# Fitting a minibinder to a ricin B lectin domain

How can a small helical protein grip a surface where acidic and polar groups, many on loops, lie beside nonpolar side chains on strands? Covering nonpolar groups is generally favorable, but polar groups need new partners for the water they lose. This is the problem posed by the target, a ricin B lectin domain-containing protein from Rhizoctonia solani.

Target sequence: MTFGPGVYYLVNVKSARHEDLDSLTQESPIAALDLSGGDQRTILAFPLHRGENQKWEFIPAGGENIYHIRNVGYGKFVTFPDDANDGKQVIATDGPREWEVRTGYEGVNVKDERESIRIFHPGTEQNIDLKDHGDTTAGNCIQLWGKTPGQGQAWYAIPAY

Starting 63-residue minibinder: MEELFELLRKYKGASEEEIEDVKKYIAGKTPEQIQKIINLIKLDPVKAKLLKKAVKAWKKRNQ

In silico complex, binder last:
Amino acid sequence: MTFGPGVYYLVNVKSARHEDLDSLTQESPIAALDLSGGDQRTILAFPLHRGENQKWEFIPAGGENIYHIRNVGYGKFVTFPDDANDGKQVIATDGPREWEVRTGYEGVNVKDERESIRIFHPGTEQNIDLKDHGDTTAGNCIQLWGKTPGQGQAWYAIPAY
Amino acid sequence: MEELFELLRKYKGASEEEIEDVKKYIAGKTPEQIQKIINLIKLDPVKAKLLKKAVKAWKKRNQ
């Protein structure tokens, strides 16, 4: 796996056509992980526009492929409230939480060397999931959910310099 | 559905041509999906302007 620390746009694989991968950093209808400026808490899918609130910093957090994930625009961290259960809404707060990055090739039909990732609650099969079977509609929320072969759990991490 | 168009007119001053493009963009979406867009714009009115840009890009790719 070639993924490492850095700042990325996170584009949901279900929304990306294979031939569009080289243009993922431009304005596009492709669904990206977005922290709402309205409350600085709700994380949702929204078309990629390369704003600071769509930039996510993966900060090493004490283990191989373990990161804190920080929103560049607002400085909030990806987490979830209370216990880790399927259906738990993934949100942003001031406190960091550890996430484990794994490869996301399962369920993704990619012919080139471009990798996708999955983002897990460490040591579990629960990962960041685009709710409603990967519904890429703008405003759809992000949840913690058990691993499936679905593309809605896989993300292209596009460097955002 | 009409609520989405009113929000876009209110927060962005969308023209009728822009509203027609949004209508095409949402044509295949369920009422629940459209409500998510409405709720998003109410939460974050800046998204109305950004959504218009995204619809324009979508139209160009799907011509």

All structures and binding outcomes here are computed, and none comes from an experiment. Each variant is compared with the template, meaning the best design so far.

## Leu43Arg + Lys47Phe + Arg61Ile

Q: Should Leu43Arg + Lys47Phe + Arg61Ile be considered a gain-of-binding variant?

A: No, predicted binding falls sharply. In the template, Leu43 on helix 3 rests against target Asp39, while Lys47 and Arg61 on helix 4 form salt bridges with target Asp34 and Asp20, respectively. The variant cannot be placed reliably. Losing both bridges may be responsible, but the three effects cannot be separated.

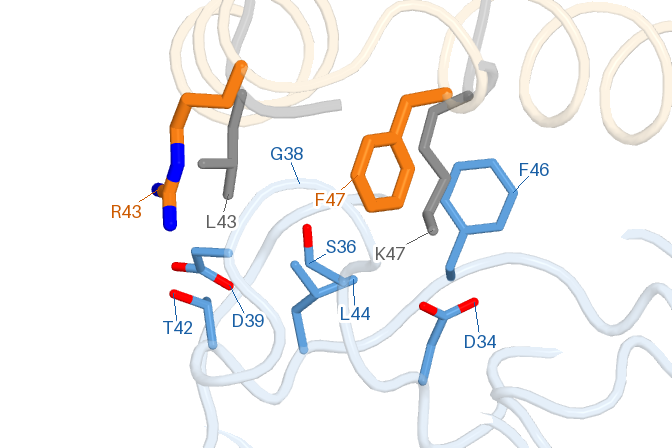
Lys47Phe and Leu43Arg overlaid on the template's pose near target Asp34, Asp39 and Phe46, with old side chains gray, new ones orange and target residues blue. Dashes in these pictures mark polar contacts in a single prediction; some don't hold up in repeat predictions, and the text doesn't count them.

## Lys47Met

Q: Does the binder bind the target better with Lys47Met?

A: No, it is predicted to bind far worse. Lys47 pairs with target Asp34 and lies against target Phe46. Methionine offers similar length without the charge, and no dependable binding arrangement emerges, suggesting that nonpolar contact cannot replace the salt bridge.

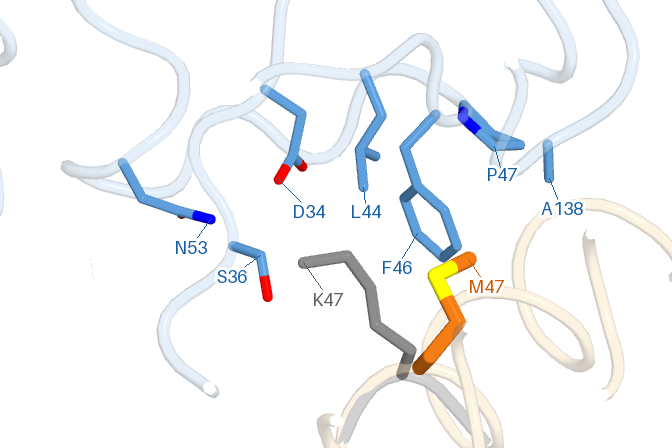
Lys47Met overlaid on the template's pose near target Asp34 and Phe46.

## Leu51Tyr

Q: What is the predicted binding consequence of Leu51Tyr?

A: Improvement. Leu51 on helix 4 only grazes target Phe46, whereas tyrosine settles against both target Phe46 and Ala138. Its larger, aromatic side chain probably fills space that leucine leaves open. Tyr51 joins the template.

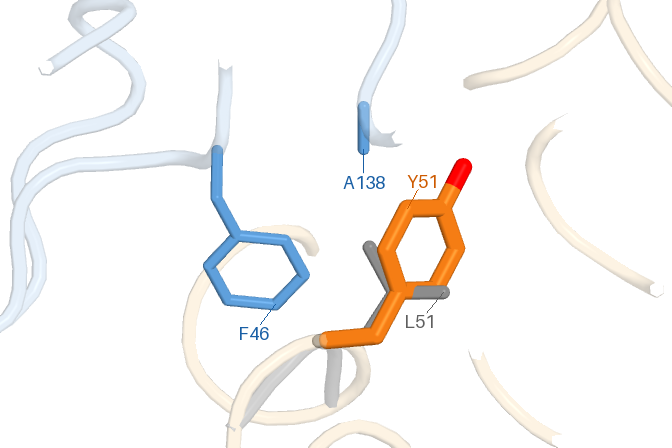
Leu51Tyr beside target Phe46 and Ala138.

## Gln33Ala

Q: Would you expect Gln33Ala to destabilize the complex?

A: Yes, severe destabilization is predicted. Gln33 on helix 3 hydrogen-bonds to target Asp135 and also contacts target Thr137. Alanine has no amide to offer this polar loop, which may explain why the variant finds no convincing fit.

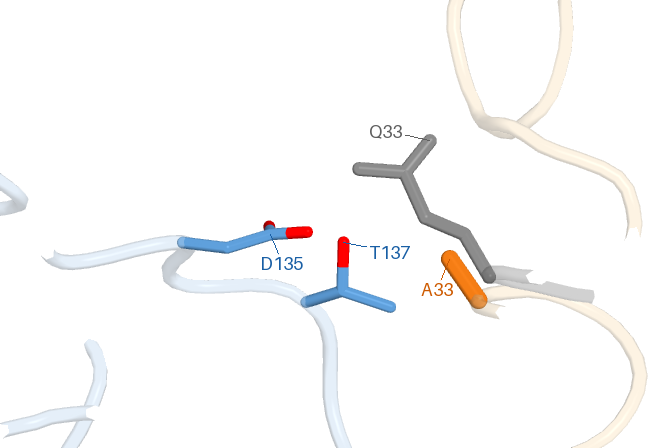
Gln33Ala beside target Asp135 and Thr137.

## Leu50His

Q: Would Leu50His help or hurt the interaction?

A: It is predicted to hurt. Histidine keeps leucine's contacts from helix 4 to target Phe46 and His49, but binder Asp44 loses its hydrogen bond to target Ser36. A flat, polar ring may suit this patch less well than leucine does.

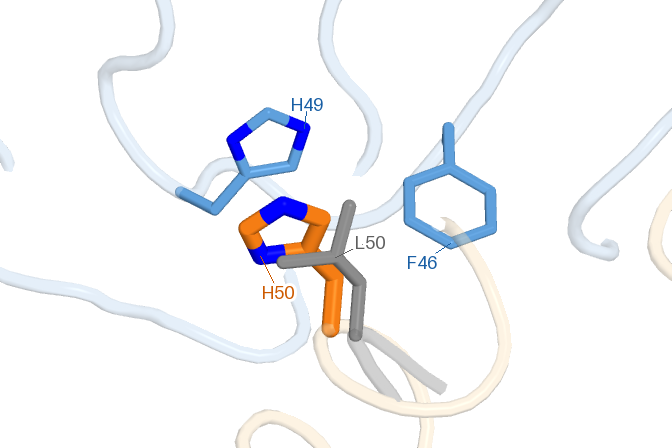
Leu50His beside target Phe46 and His49.

## Leu50Val

Q: Might the Leu50Val variant bind more poorly?

A: Yes, much poorer binding is expected. Leu50 reaches target Phe46 and His49, whereas with valine the binder's placement is uncertain. Valine is nonpolar too, but shorter and less comfortable in helices, so reach and shape probably matter here.

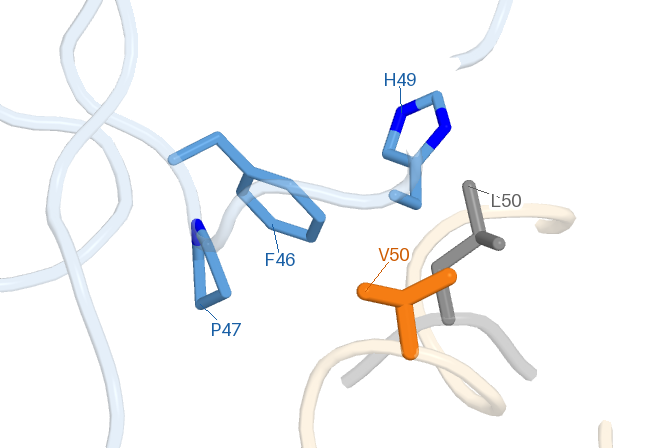
Leu50Val near target Phe46, Pro47 and His49.

## Lys47Asn

Q: Should Lys47Asn count as a gain-of-binding variant?

A: No, a large loss is predicted. Asparagine is polar but short and neutral, so it cannot reproduce the salt bridge to target Asp34, and no trustworthy complex results. Taken with methionine, this points to a need for positive charge on a long side chain.

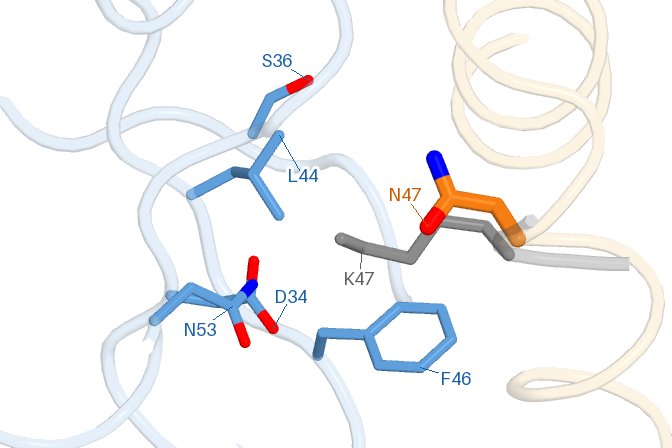
Lys47Asn overlaid on the template's pose near target Asp34, Ser36 and Phe46.

## Gln33Phe

Q: Is binding better with Gln33Phe?

A: No, computed binding is far worse. Phenylalanine cannot supply glutamine's hydrogen bond to target Asp135, and the variant's position is unresolved. Since both small and large nonpolar replacements fare badly, the amide is probably what counts.

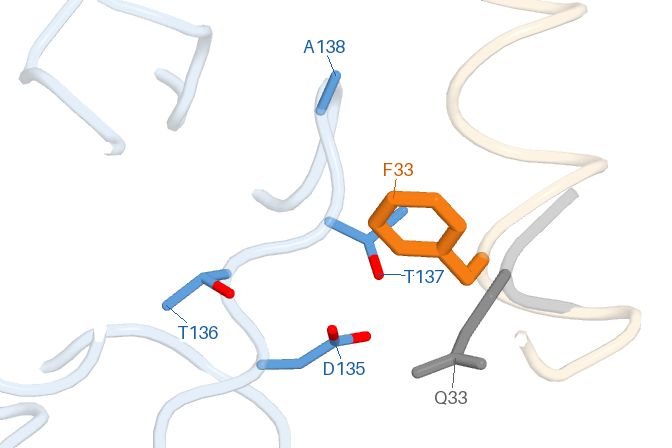
Gln33Phe overlaid on the template's pose near target Asp135 and Thr137.

## Lys29Glu + Lys53Met + Arg61Tyr

Q: What word describes the predicted effect of Lys29Glu + Lys53Met + Arg61Tyr on binding?

A: Decline, and a steep one. In the template, loop residue Lys29 hydrogen-bonds to target Thr137, Lys53 on helix 4 touches target Glu27, and Arg61 pairs with target Asp20. The variant has no reliable bound structure. Removing three positive charges and adding a negative one plausibly suits this acidic surface poorly, though no single mutation can be blamed.

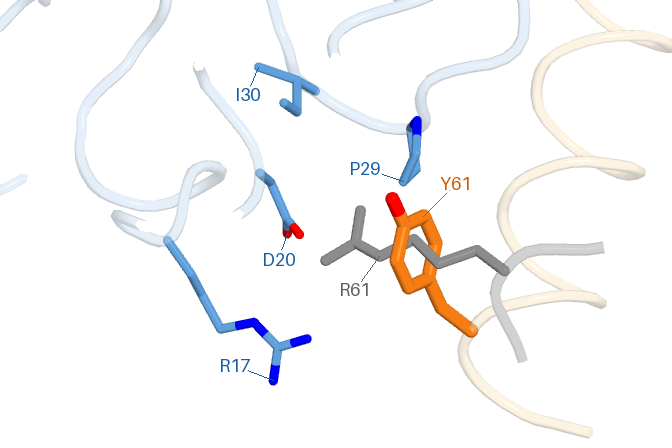
Arg61Tyr near target Arg17, Asp20 and Pro29.

## Lys52Leu

Q: Would you expect Lys52Leu to destabilize the complex?

A: No, the complex is predicted to be stabilized. Neither residue at this helix 4 position makes lasting contact with the target, although binder Leu43 now touches target Thr42. Leucine might steady the binder's fold, but direct contacts do not explain the gain. Leu52 is carried forward.

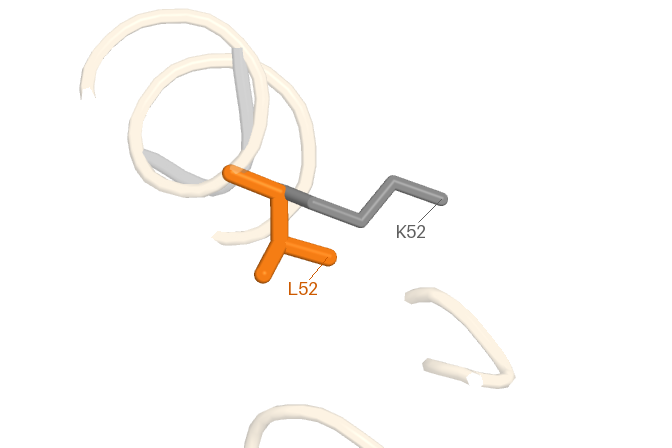
Lys52Leu, with no target residue close enough to draw.

## Leu40Ala

Q: Would Leu40Ala help or hurt the interaction?

A: It is expected to help. Leu40 on helix 3 contacts target Leu44, Phe46, Ala138 and Gly139, while alanine merely brushes target Leu44 and Gly139. Binder Asp44 also loses its hydrogen bond to target Ser36. However, binder Gln33, Lys36 and Ile37 gain packing against target Thr137, Gly139 and Ala138, respectively. The smaller side chain may let the helix sit closer to that loop. Ala40 enters the template.

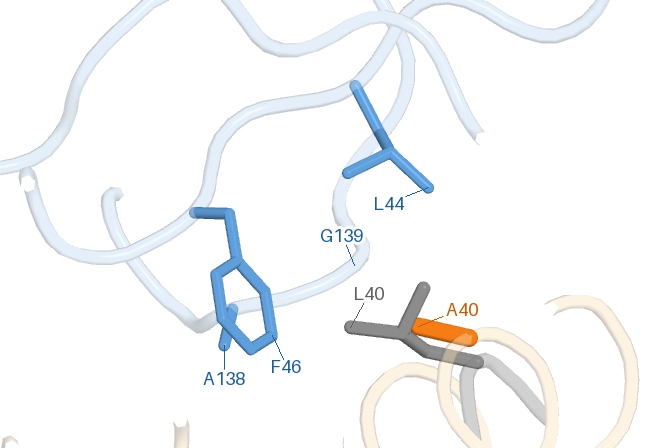
Leu40Ala facing target Leu44, Phe46, Ala138 and Gly139.

## Asp44Pro

Q: Might Asp44Pro make binding poorer?

A: Yes, far poorer binding is predicted. Asp44, in the loop between helices 3 and 4, hydrogen-bonds to the backbone of target Gly37. Proline still touches that glycine but loses the bond, and binder Lys36 loses its salt bridge to target Asp135. The rigid ring may shift helix 3, and new contacts from binder Ala40 and Ile41 to target Phe46 apparently cannot compensate.

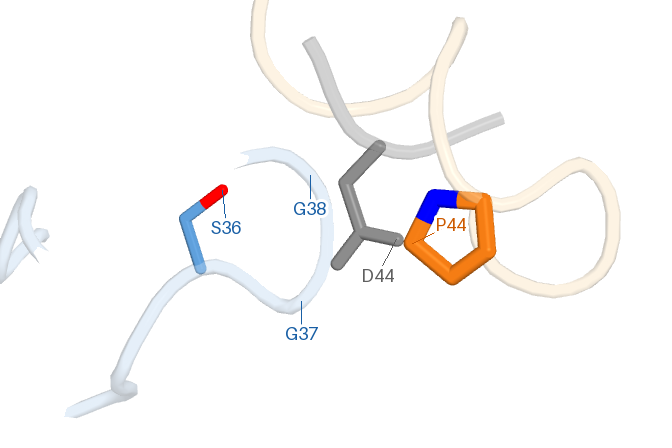
Asp44Pro beside target Ser36, Gly37 and Gly38.

## Leu50Phe + Ala54Gly + Arg61Tyr

Q: Is Leu50Phe + Ala54Gly + Arg61Tyr a gain-of-binding variant?

A: No, it is modelled to lose binding. Along helix 4, Phe50 keeps contact with target His49 but not Phe46, and Gly54 gives up alanine's contact with target Pro47. Tyr61 only skims target Glu27, where arginine bonded to target Asp20 and Ser23. Binder Lys29 also lets go of target Thr137. Any of these losses could contribute.

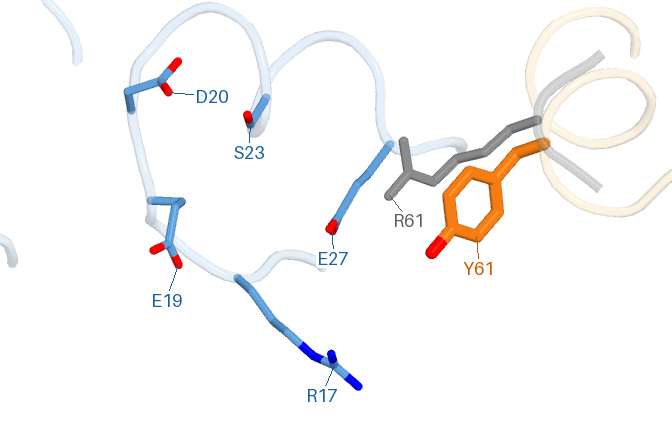
Arg61Tyr near target Asp20, Ser23 and Glu27.

## Arg9Lys + Lys12Gly + Glu18Gln

Q: Does the binder bind better with Arg9Lys + Lys12Gly + Glu18Gln?

A: Yes, predicted binding is better. These positions in helices 1 and 2 have no persistent target contact before or after, and binder Lys53 loses a salt bridge to target Glu27. The contacts leave the gain unexplained. All three mutations pass into the template together.

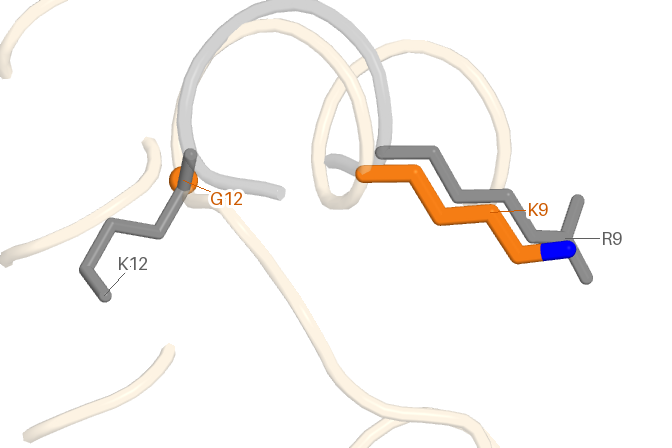
Arg9Lys and Lys12Gly, with no target residue near enough to show.

## Arg61Lys

Q: What change in binding is predicted for Arg61Lys?

A: None. Arg61 forms a salt bridge with target Asp20, while lysine keeps the charge but finds no regular partner. That bridge therefore seems dispensable, at least while the position stays positive. The template keeps arginine.

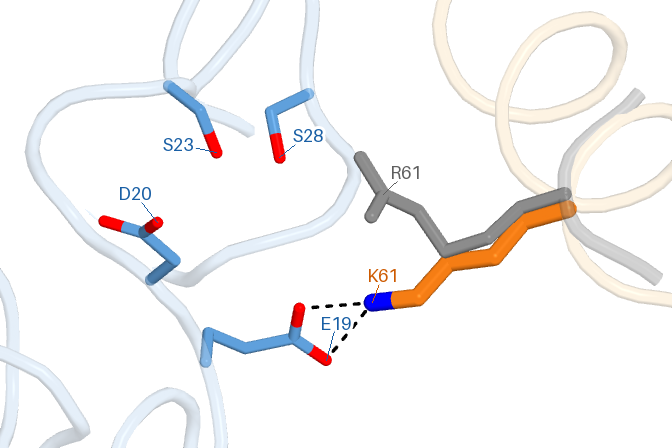
Arg61Lys near target Glu19, Asp20 and Ser23.

## Leu43Asp

Q: Would you expect Leu43Asp to destabilize the complex?

A: No, predicted stability stays about the same. Leu43 lies against target Ser36, Asp39 and Thr42. Aspartate instead hydrogen-bonds to target Ser36 and the backbone of target Gly38 and Asp39. It also brings like charge near target Asp39, as binder Asp44 now does near target Asp34, so repulsion may cancel the new bonds. Leucine stays.

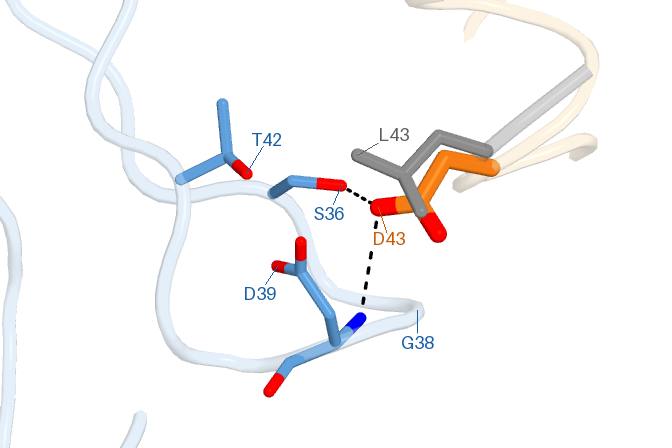
Leu43Asp beside target Ser36, Gly38, Asp39 and Thr42.

## The best design and what the target wants

The best design carries Arg9Lys + Lys12Gly + Glu18Gln + Leu40Ala + Leu51Tyr + Lys52Leu and is predicted to bind far better than the start.

Final sequence: MEELFELLKKYGGASEEQIEDVKKYIAGKTPEQIQKIINAIKLDPVKAKLYLKAVKAWKKRNQ

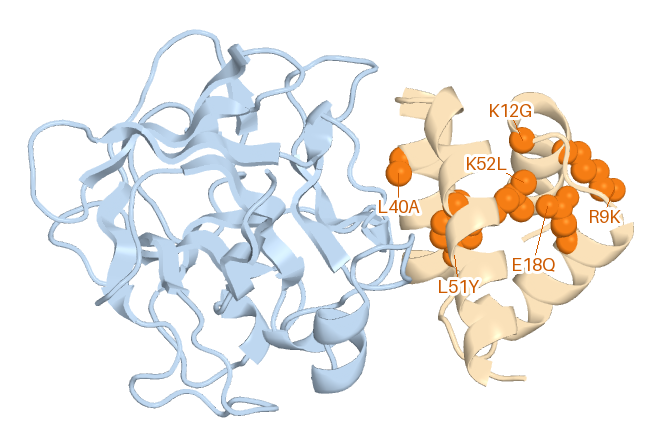
The whole final complex, with the target pale blue, the binder pale orange and side chains that differ from the start as orange spheres.

The predictions favor a binder that meets the target's aspartates with complementary groups from helices 3 and 4. That means lysine at 47 for target Asp34 and glutamine at 33 for target Asp135 and Thr137. Binder Lys36, never varied, adds salt bridges to target Asp132 and Asp135.

Around target Phe46, they favor matched sizes: leucine at binder position 50, an aromatic tyrosine at 51 and a small alanine at 40. Away from the interface, leucine is preferred to lysine at 52. Position 43 accepts leucine or aspartate, and 61 accepts arginine or lysine. The predictions argue against neutral residues at 47, nonpolar ones at 33, valine or histidine at 50, proline at 44, and stripping several positive charges from the binding face at once.